Mutants of an antibody Fv modelled against a plasmid stabilization system protein

The target was a plasmid stabilization system protein from Alphaproteobacteria.

Target sequence: MTRPWRLTRQAEESLTEIALWTYETFGPAQAEAYEAELLDCCERIAAGEAVTQGCDVLVPGAEGLRFARAGGHHVVFVEREGAVVVVDVVHQRMDLARRVRELGH

Starting Fv, with heavy and light chains each numbered sequentially: VH: QVQLVQSGAEVKKPGASVKVSCKGSGYTFTGYGIHWVRQAPGQRLEWIGEIYPKFGKAYYNQKFKGRVTLTVDISASTAYMELSSLRSEDTAVYYCARNESPSPGDDGMGVWGQGTLVTVSS VL: DVVMTQSPLSLPVTPGEPASISCRSSQSLLTSKGTSDLNWYLQKPGQSPQLLIYGASNRFSGVPDRFSGSGSGTDFTLKISRVEAEDVGVYYCMQDLASPDTFGQGTKVEIK

Co-folded model of the target and the binder:
């Protein structure tokens, strides 16, 4: 059974920014395919089918944040009460450990 | 015949700046990221950063942030790396290399420039 | 930074014999699809690096099939089934899962 999942406002904003950047850089077909790839990752996380890592490997004592790499981004999420909440989508070139600290506990 | 051709060797004094160019040909320049990597004598390869040419969006190894600027000139199909406040430890061969994927994400660096030796000595 | 550790650092080989190089990462390189963001490069004497393997096991275009990559997560191996004279040089593993991209120390392969 696939758990319900949702995006926070921050994650929605990040996905919008990624879609606009990808569209302007690679064109509409590539942007559509890439957005589908990121959303598919979210669905696989919720289905328990994605390989994920705990952010505690980056920040000791992390507050239950996890991440999964999809394409050129990390999908950052938490698991709460049988649901998945995607809290951000972060470019692979950004310092993930620092970003995890910024998301706060 | 995708090619990256770099500018020639440079000799600099400590405290100076250097700007290395990397001209791409044989492909759509704006469709691929350009990495910069250096290798000091006898040392491992060290990643400096990557720039996506379309908008000039650059990402840096934090080790070099504040001293390195990556830029592009799309009309010339040329990427640039400028390193400031040079020290003797910056003596190295500097390479540019193209991402192999035309989408976000890396499939490795499949096309490399010939390298540019930068020597920093007093 | 993700630390990449290669073994051995020096590998004298006899032409025609197999060779094997290990690479370990200080953290998992797994993507959400279970692939690993691990690449192998060869730098021949006096030349720029050249890509051999991406995604741990995929040969780059034009790379001979005597080169193969294997491994997952934190432990990776590059194998050369039959070393040829043109295979001499320094081999580097590299991860591109986490910023910054980081390379191993290199393994110098030379004919004994």
């Amino acid at each position: 059974m696939t758990r319900p999942w949702r995006l926070t406002r921050q994650a929605e904003e990040s996905l919008t920014e990624i879609a606009l950047w990808t569209y302007e850089t690679f064109g509409p077909a590539q942007a559509e395919a890439y957005e589908a790839e990121l959303l598919d990752c979210c669905e696989r996380i919720a289905a328990g089918e994605a390989v994920t890592q705990g952010c505690d490997v980056l920040v000791p004592g992390a507050e239950g944040l996890r991440f999964a790499r999809a394409g050129g981004h990390h999908v950052v999420f938490v698991e709460r009460e049988g649901a998945v909440v995607v809290v951000d989508v972060v470019h692979q070139r950004m310092d993930l450990a620092r970003r995890v600290r910024e998301l706060g506990h | 015949q995708v090619q990256l051709v770099q500018s020639g060797a440079e000799v600099k004094k400590p405290g100076a700046s250097v700007k290395v160019s990397c001209k791409g040909s044989g492909y759509t320049f704006t469709g691929y990221g350009i990495h910069w990597v250096r290798q000091a004598p006898g040392q491992r390869l060290e990643w400096i950063g990557e720039i996506y040419p379309k908008f000039g969006k650059a990402y840096y190894n934090q080790k070099f942030k504040g001293r390195v600027t990556l830029t592009v000139d799309i009309s010339a199909s040329t990427a640039y790396m400028e390193l400031s406040s040079l020290r003797s430890e910056d003596t190295a061969v500097y390479y540019c290399a193209r991402n192999e994927s035309p989408s976000p994400g890396d499939d490795g660096m499949g096309v490399w420039g010939q390298g540019t030796l930068v020597t920093v000595s007093s | 930074d993700v630390v990449m550790t290669q073994s051995p650092l020096s590998l004298p080989v006899t032409p025609g014999e197999p060779a094997s190089i290990s690479c370990r990462s200080s953290q998992s390189l797994l993507t959400s699809k279970g692939t690993s963001d691990l690449n192998w490069y060869l730098q021949k004497p006096g030349q720029s690096p050249q890509l051999l393997i991406y995604g741990a096991s995929n040969r780059f275009s034009g790379v001979p099939d005597r080169f193969s990559g294997s491994g997952s997560g934190t432990d990776f191996t590059l194998k050369i089934s039959r070393v040829e004279a043109e295979d001499v040089g320094v081999y580097y593993c590299m991860q591109d899962l986490a910023s910054p991209d980081t390379f191993g120390q290199g393994t110098k392969v030379e004919i004994k």

All structures were predicted, and every binding outcome was computed from them rather than measured.

Assuming the binder acquired the mutation of heavy tyrosine 52 to isoleucine, the complex was expected to be about as stable as before. Tyr52 had rested against target Trp21 and His91, whereas isoleucine reached only Trp21. Heavy Pro102 gained contact with target Phe26, and heavy Asp106 lost a hydrogen bond to target Gln92. A smaller nonpolar residue apparently sufficed, and the starting design remained the reference.

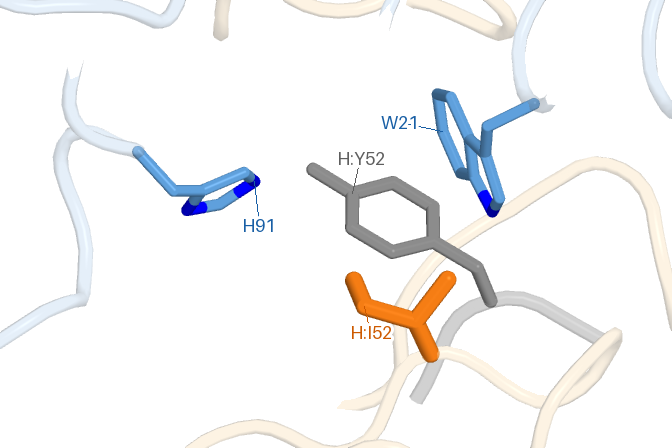
Heavy tyrosine 52 to isoleucine beside target Trp21 and His91, with the old side chain gray, the new one orange and target residues blue. Dashes in these pictures mark polar contacts in a single prediction; only those that persist from model to model count as bonds in the text.

Predicted affinity after mutation of light serine 32 to threonine was greatly reduced. Ser32 had hydrogen bonded through its backbone to target Arg44, Val51 and Arg69, and through its hydroxyl to Arg44 and the Arg69 backbone. The mutant could not be placed reliably on the target. Threonine retains a hydroxyl, so its extra methyl group may have crowded this closely fitted site.

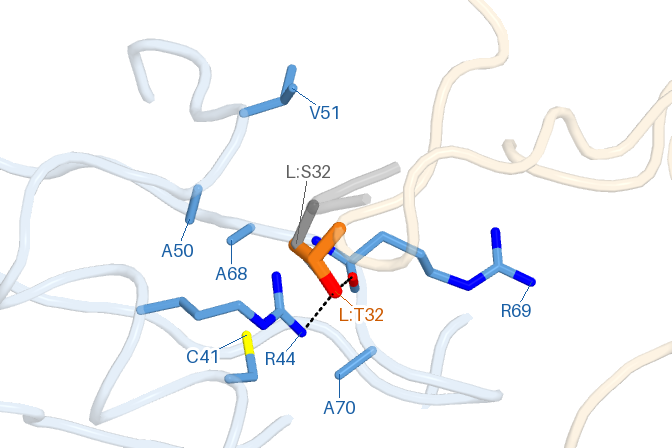
Light serine 32 to threonine, with target residues including Arg44, Val51 and Arg69.

The light threonine 31 to tryptophan mutant, modelled with the target, was seemingly a far weaker binder. Thr31 had lain against target Arg69, which also formed a salt bridge with light Asp37. No dependable binding geometry emerged for the mutant, possibly because the indole ring was too large to fit beside that arginine.

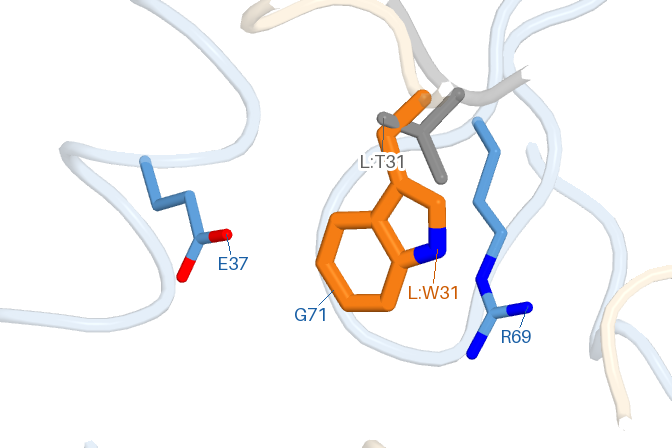
Light threonine 31 to tryptophan, with target Glu37, Arg69 and Gly71.

With light glycine 34 changed to tyrosine, predicted affinity fell sharply. Gly34 had only grazed target Val51, and the mutant's position on the target was uncertain. With so little direct contact to lose, the aromatic ring may instead have disturbed the loop carrying light Ser32.

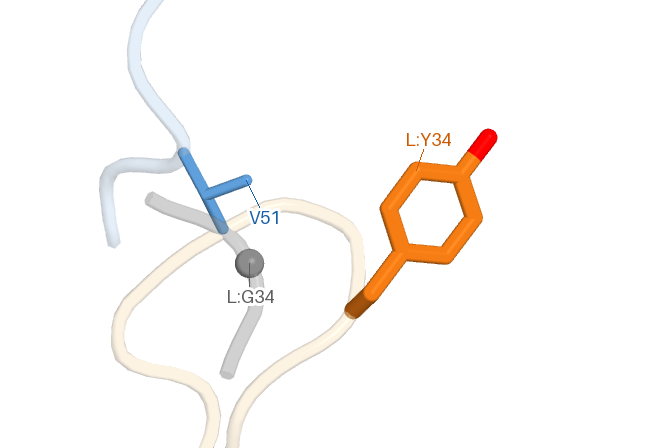
Light glycine 34 to tyrosine, overlaid on the reference pose beside target Val51.

On mutation of light leucine 97 to phenylalanine, the complex was predicted to be far more stable. Leucine had packed against target Arg69 alone, while phenylalanine also engaged Phe67 and His74 on the target's strands, although a backbone hydrogen bond to His74 was lost. Light Asp96 gained a backbone hydrogen bond to target Gln92, and heavy Tyr52 exchanged target His91 for Phe26. The flat ring probably covered the aromatic and guanidinium surfaces better than leucine had. This mutant became the reference.

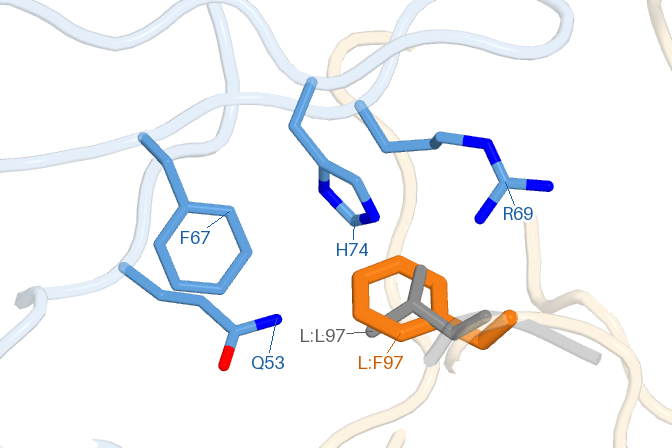
Light leucine 97 to phenylalanine, with target Gln53, Phe67, Arg69 and His74.

Computed affinity after mutation of heavy tyrosine 59 to valine was reduced. Tyrosine had spanned target His91 and Arg93, but valine met only Arg93. A new backbone hydrogen bond between light Ser99 and target Gln92 did not make up the difference, suggesting that the reach of the ring mattered.

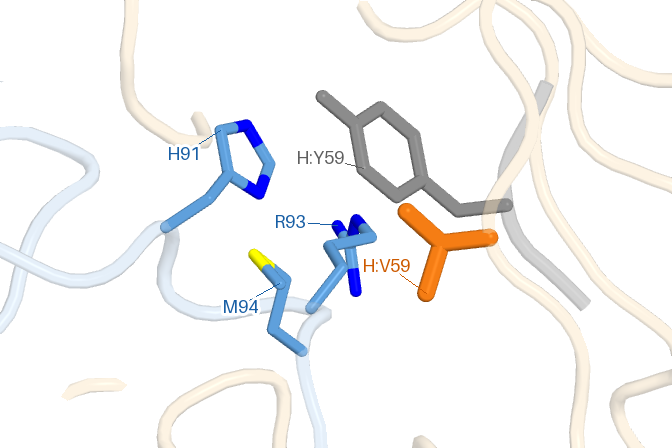
Heavy tyrosine 59 to valine, with target His91, Arg93 and Met94.

A mutant combining heavy tyrosine 52 to phenylalanine, phenylalanine 55 to threonine and aspartate 106 to serine was modelled as a stronger binder. Phe52 kept target Trp21 and Phe26 and added His91. Phe55 had leaned on target Glu24, whereas Thr55 packed against Trp21 and hydrogen bonded to it. Ser106 gave up a hydrogen bond to target Gln92 and a salt bridge to Arg93. Elsewhere, heavy Tyr59 reached target Met94, and light Phe97 and Ser99 gained backbone hydrogen bonds to target His74 and Gln92, respectively. A closer fit around target Trp21 was plausible, but no single mutation could be credited. All three were carried into the new reference.

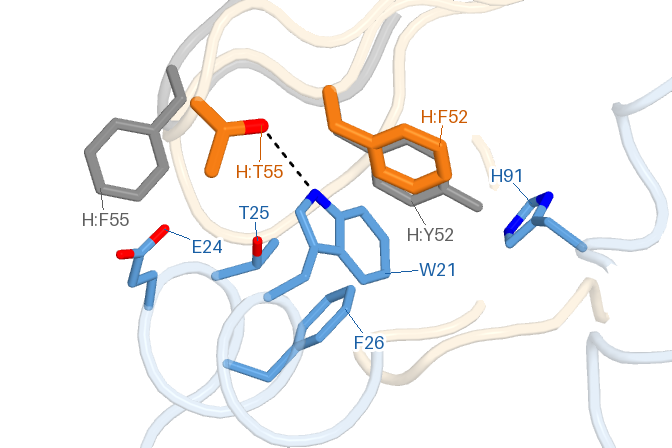
Heavy tyrosine 52 to phenylalanine and phenylalanine 55 to threonine, with target Trp21, Glu24, Thr25, Phe26 and His91.

With heavy serine 106 returned to aspartate, predicted affinity held steady. The hydrogen bond to target Gln92 and the salt bridge to Arg93 reappeared, while heavy Tyr59 lost target Met94. The preceding gain therefore probably came from heavy position 52, 55 or both. Target Arg93 already had acidic partners in heavy Glu50 and light Asp101, so another may have added little. The reference kept serine.

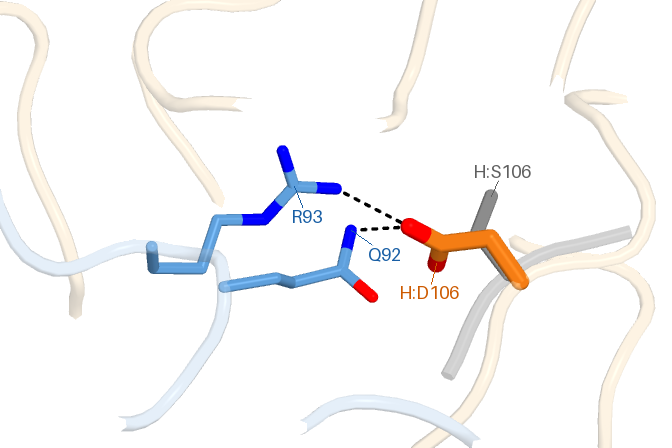
Heavy serine 106 to aspartate, with target Gln92 and Arg93.

Given light serine 28 to leucine, leucine 30 to tyrosine and serine 32 to arginine together, the complex was expected to be far less stable. Leu28 touched target Gln53 without the former backbone hydrogen bond, and Tyr30 stayed against target Val51. Arg32 retained backbone bonds to target Val51 and Arg69 and formed a salt bridge with Asp40, but the hydrogen bonds to target Arg44 disappeared, as did the contact of light Lys33 with it. Replacing a small hydrogen-bonding partner of Arg44 with a long, like-charged one was a likely cause, though the mutations were not separated.

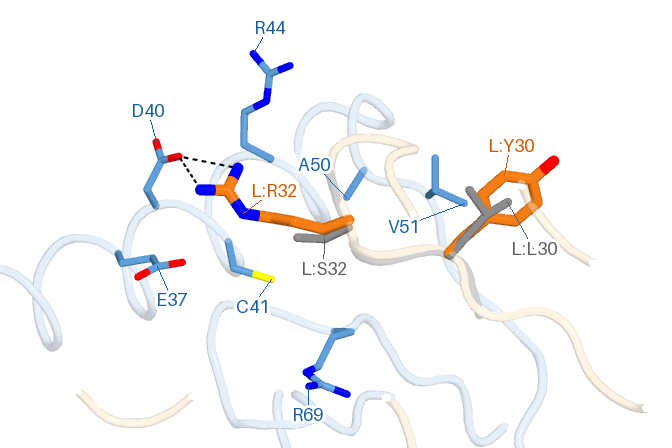
Light serine 32 to arginine and leucine 30 to tyrosine, with target residues including Asp40, Arg44, Val51 and Arg69.

Predicted affinity after heavy serine 103 to leucine, light glycine 34 to glutamate and light aspartate 101 to glutamate was essentially unchanged. Leu103 met target Gln30 as serine had, Glu34 made fuller contact with target Val51, and Glu101 preserved the salt bridge to target Arg93. Light Asp96 also paired with Arg93, but light Lys33 came close to the like charge of target Arg44, so gains and losses may have cancelled. Light position 34 evidently did not require glycine in this combination. The reference was retained.

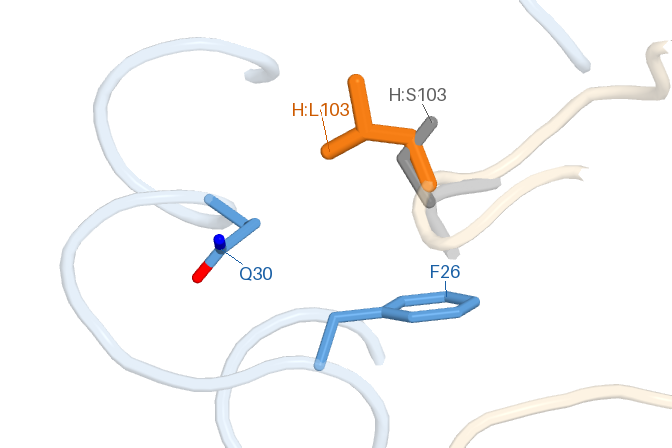
Heavy serine 103 to leucine, with target Phe26 and Gln30.

The heavy serine 103 to arginine mutant, modelled in the complex, was seemingly no different as a binder and was not adopted. Serine had contacted target Gln30, while arginine only skimmed Phe26 and Gln30, and heavy Tyr59 lost target Met94. Together with the leucine result, this suggested a permissive position at the edge of the interface.

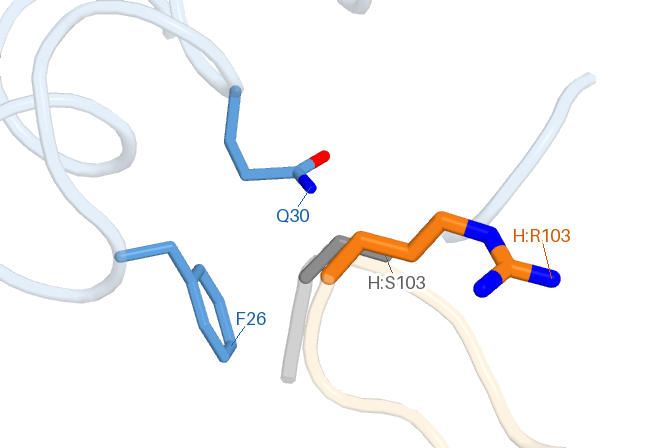
Heavy serine 103 to arginine, with target Phe26 and Gln30.

With heavy glutamate 50 changed to serine, computed affinity stayed level, and the reference stood. The salt bridge to target Arg93 was lost, and heavy Pro104 traded contact with target Thr22 for a backbone hydrogen bond to His91. As at heavy position 106, one acidic partner of Arg93 appeared dispensable, perhaps because light Asp101 remained.

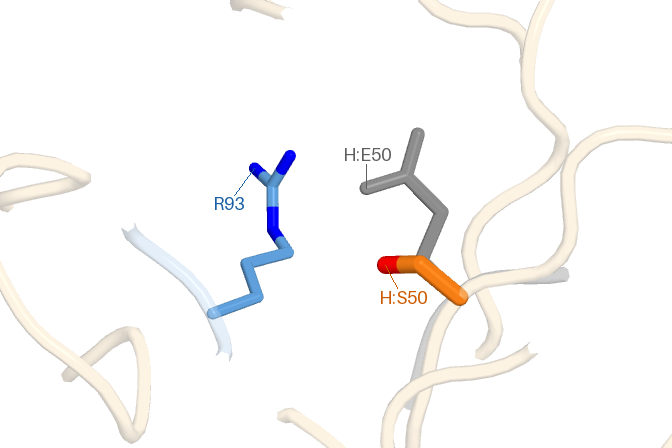
Heavy glutamate 50 to serine, with target Arg93.

Assuming mutation of light serine 99 to arginine, the complex was predicted to be much less stable. Ser99 had bonded backbone to backbone with target Gln92, hydrogen bonded to the Arg93 backbone and nestled against Arg93 and Met94. The mutant yielded no trustworthy arrangement of the complex. Arginine was probably too long for this site and may also have been repelled by target Arg93.

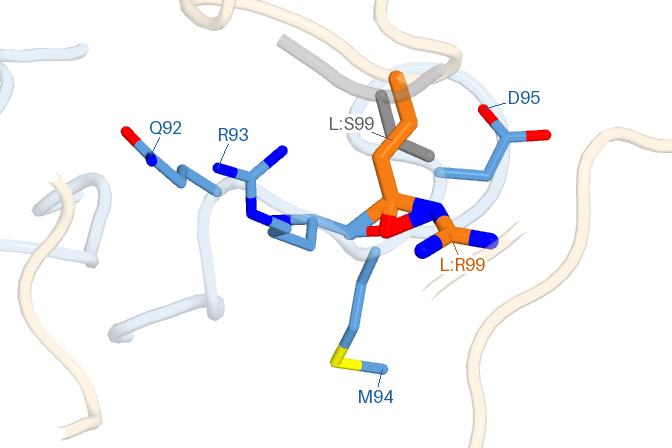
Light serine 99 to arginine, with target Gln92, Arg93, Met94 and Asp95.

Predicted affinity after mutation of light alanine 98 to leucine was improved. Alanine had scarcely reached target His74 and Gln92, whereas leucine extended to target Leu58 and Leu96. No other contacts changed, so burial of this hydrophobic patch was the likely explanation. The mutant became the reference.

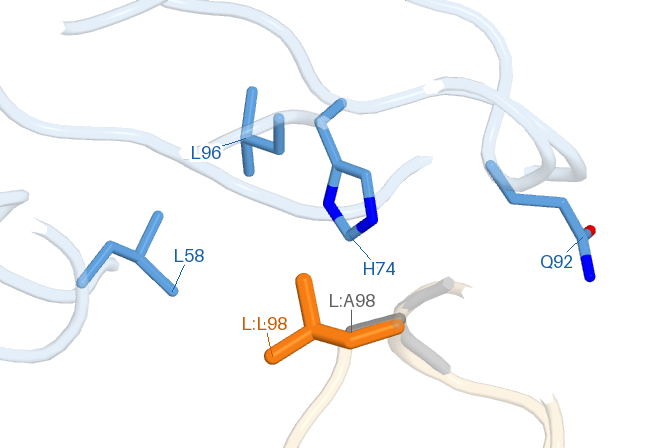
Light alanine 98 to leucine, with target Leu58, His74, Gln92 and Leu96.

The light aspartate 96 to phenylalanine mutant appeared in the model to be a weaker binder. Its backbone hydrogen bonds to target Arg69 and Gln92 persisted, and heavy Asp107 gained a salt bridge to target Arg93, so the contacts did not explain the decline. A negative charge may simply have suited the nearby target arginines better than a bulky ring.

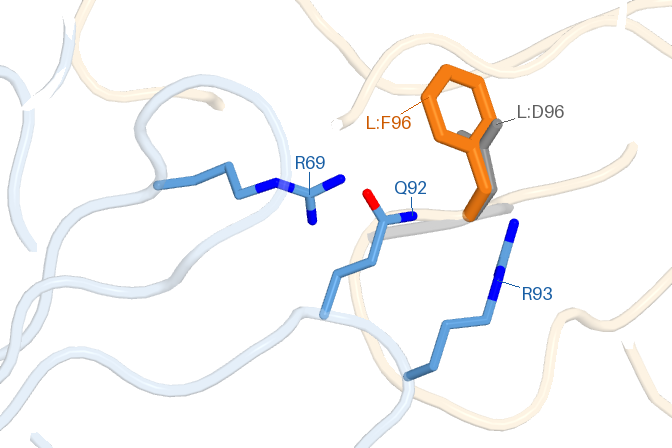
Light aspartate 96 to phenylalanine, with target Arg69, Gln92 and Arg93.

With light serine 28 changed to glutamate, predicted affinity held steady, and the reference was kept. Glutamate preserved the backbone hydrogen bond to target Gln53 and added some packing against it. Because that bond used the main chain, either polar side chain could presumably support it.

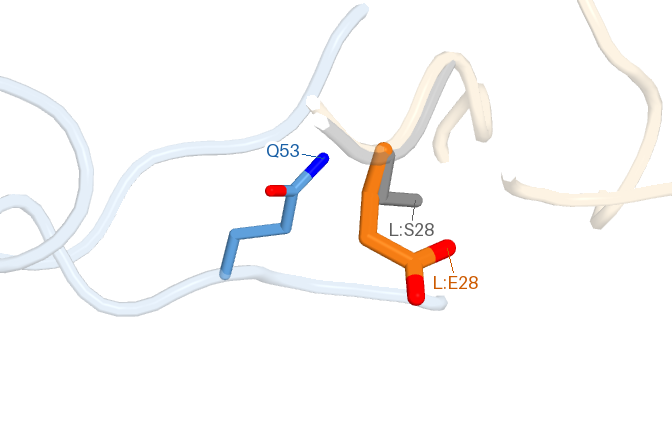
Light serine 28 to glutamate, with target Gln53.

Given mutation of heavy proline 102 to threonine, the complex was expected to be about as stable as the reference, which stayed in place. Both residues made only marginal contact with target Phe26 and Gln30, consistent with a peripheral position. Heavy Ser106 gained hydrogen bonds to target Gln92 and Arg93, while heavy Phe52 lost target Thr25.

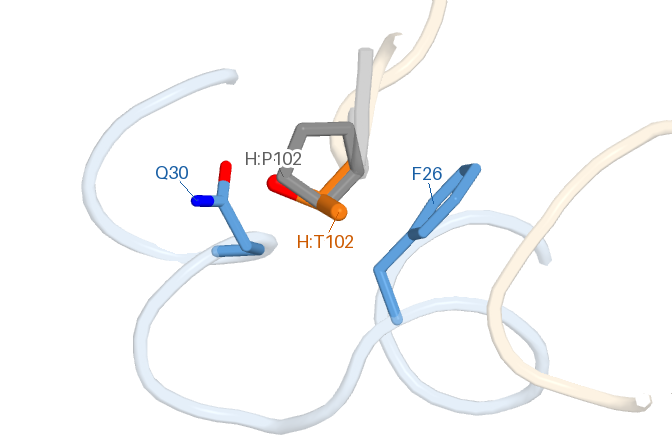
Heavy proline 102 to threonine, with target Phe26 and Gln30.

The best design overall carried heavy Phe52, Thr55 and Ser106 with light Phe97 and Leu98. It was predicted to bind far better than the starting Fv, and its interface was modelled with confidence. In that model, heavy Thr55 lay against target Glu24 and Thr25, without its earlier hydrogen bond to Trp21.

Final sequence: VH: QVQLVQSGAEVKKPGASVKVSCKGSGYTFTGYGIHWVRQAPGQRLEWIGEIFPKTGKAYYNQKFKGRVTLTVDISASTAYMELSSLRSEDTAVYYCARNESPSPGSDGMGVWGQGTLVTVSS VL: DVVMTQSPLSLPVTPGEPASISCRSSQSLLTSKGTSDLNWYLQKPGQSPQLLIYGASNRFSGVPDRFSGSGSGTDFTLKISRVEAEDVGVYYCMQDFLSPDTFGQGTKVEIK

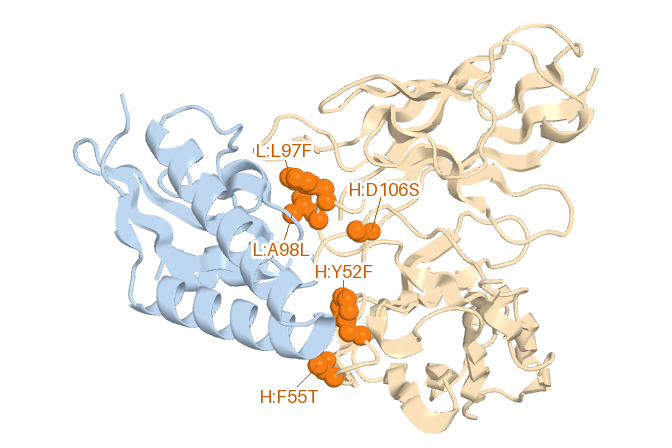
The final complex, with the target pale blue, the binder pale orange and side chains that differ from the start as orange spheres.

The predictions favored an aromatic ring at light 97 against target Phe67, Arg69 and His74, and a leucine at light 98 reaching target Leu58 and Leu96. On the heavy chain they favored tyrosine at 59 across target His91, Arg93 and Met94, and the pair Phe52 and Thr55, which joined Pro104 on the target helix bearing Trp21 and Phe26. Small serines at light 32 and 99 supplied close hydrogen bonds to the target backbone, and aspartate was preferred to phenylalanine at light 96. Target Arg93 was paired with an acid at light 101, but further acids at heavy 50 or 106 brought no clear predicted benefit. The changes to avoid were shortening heavy 59 to valine, placing large aromatics at light 31 or 34, and enlarging light Ser32 or Ser99, whether by a single methyl group at 32 or by an arginine beside the target's own arginines.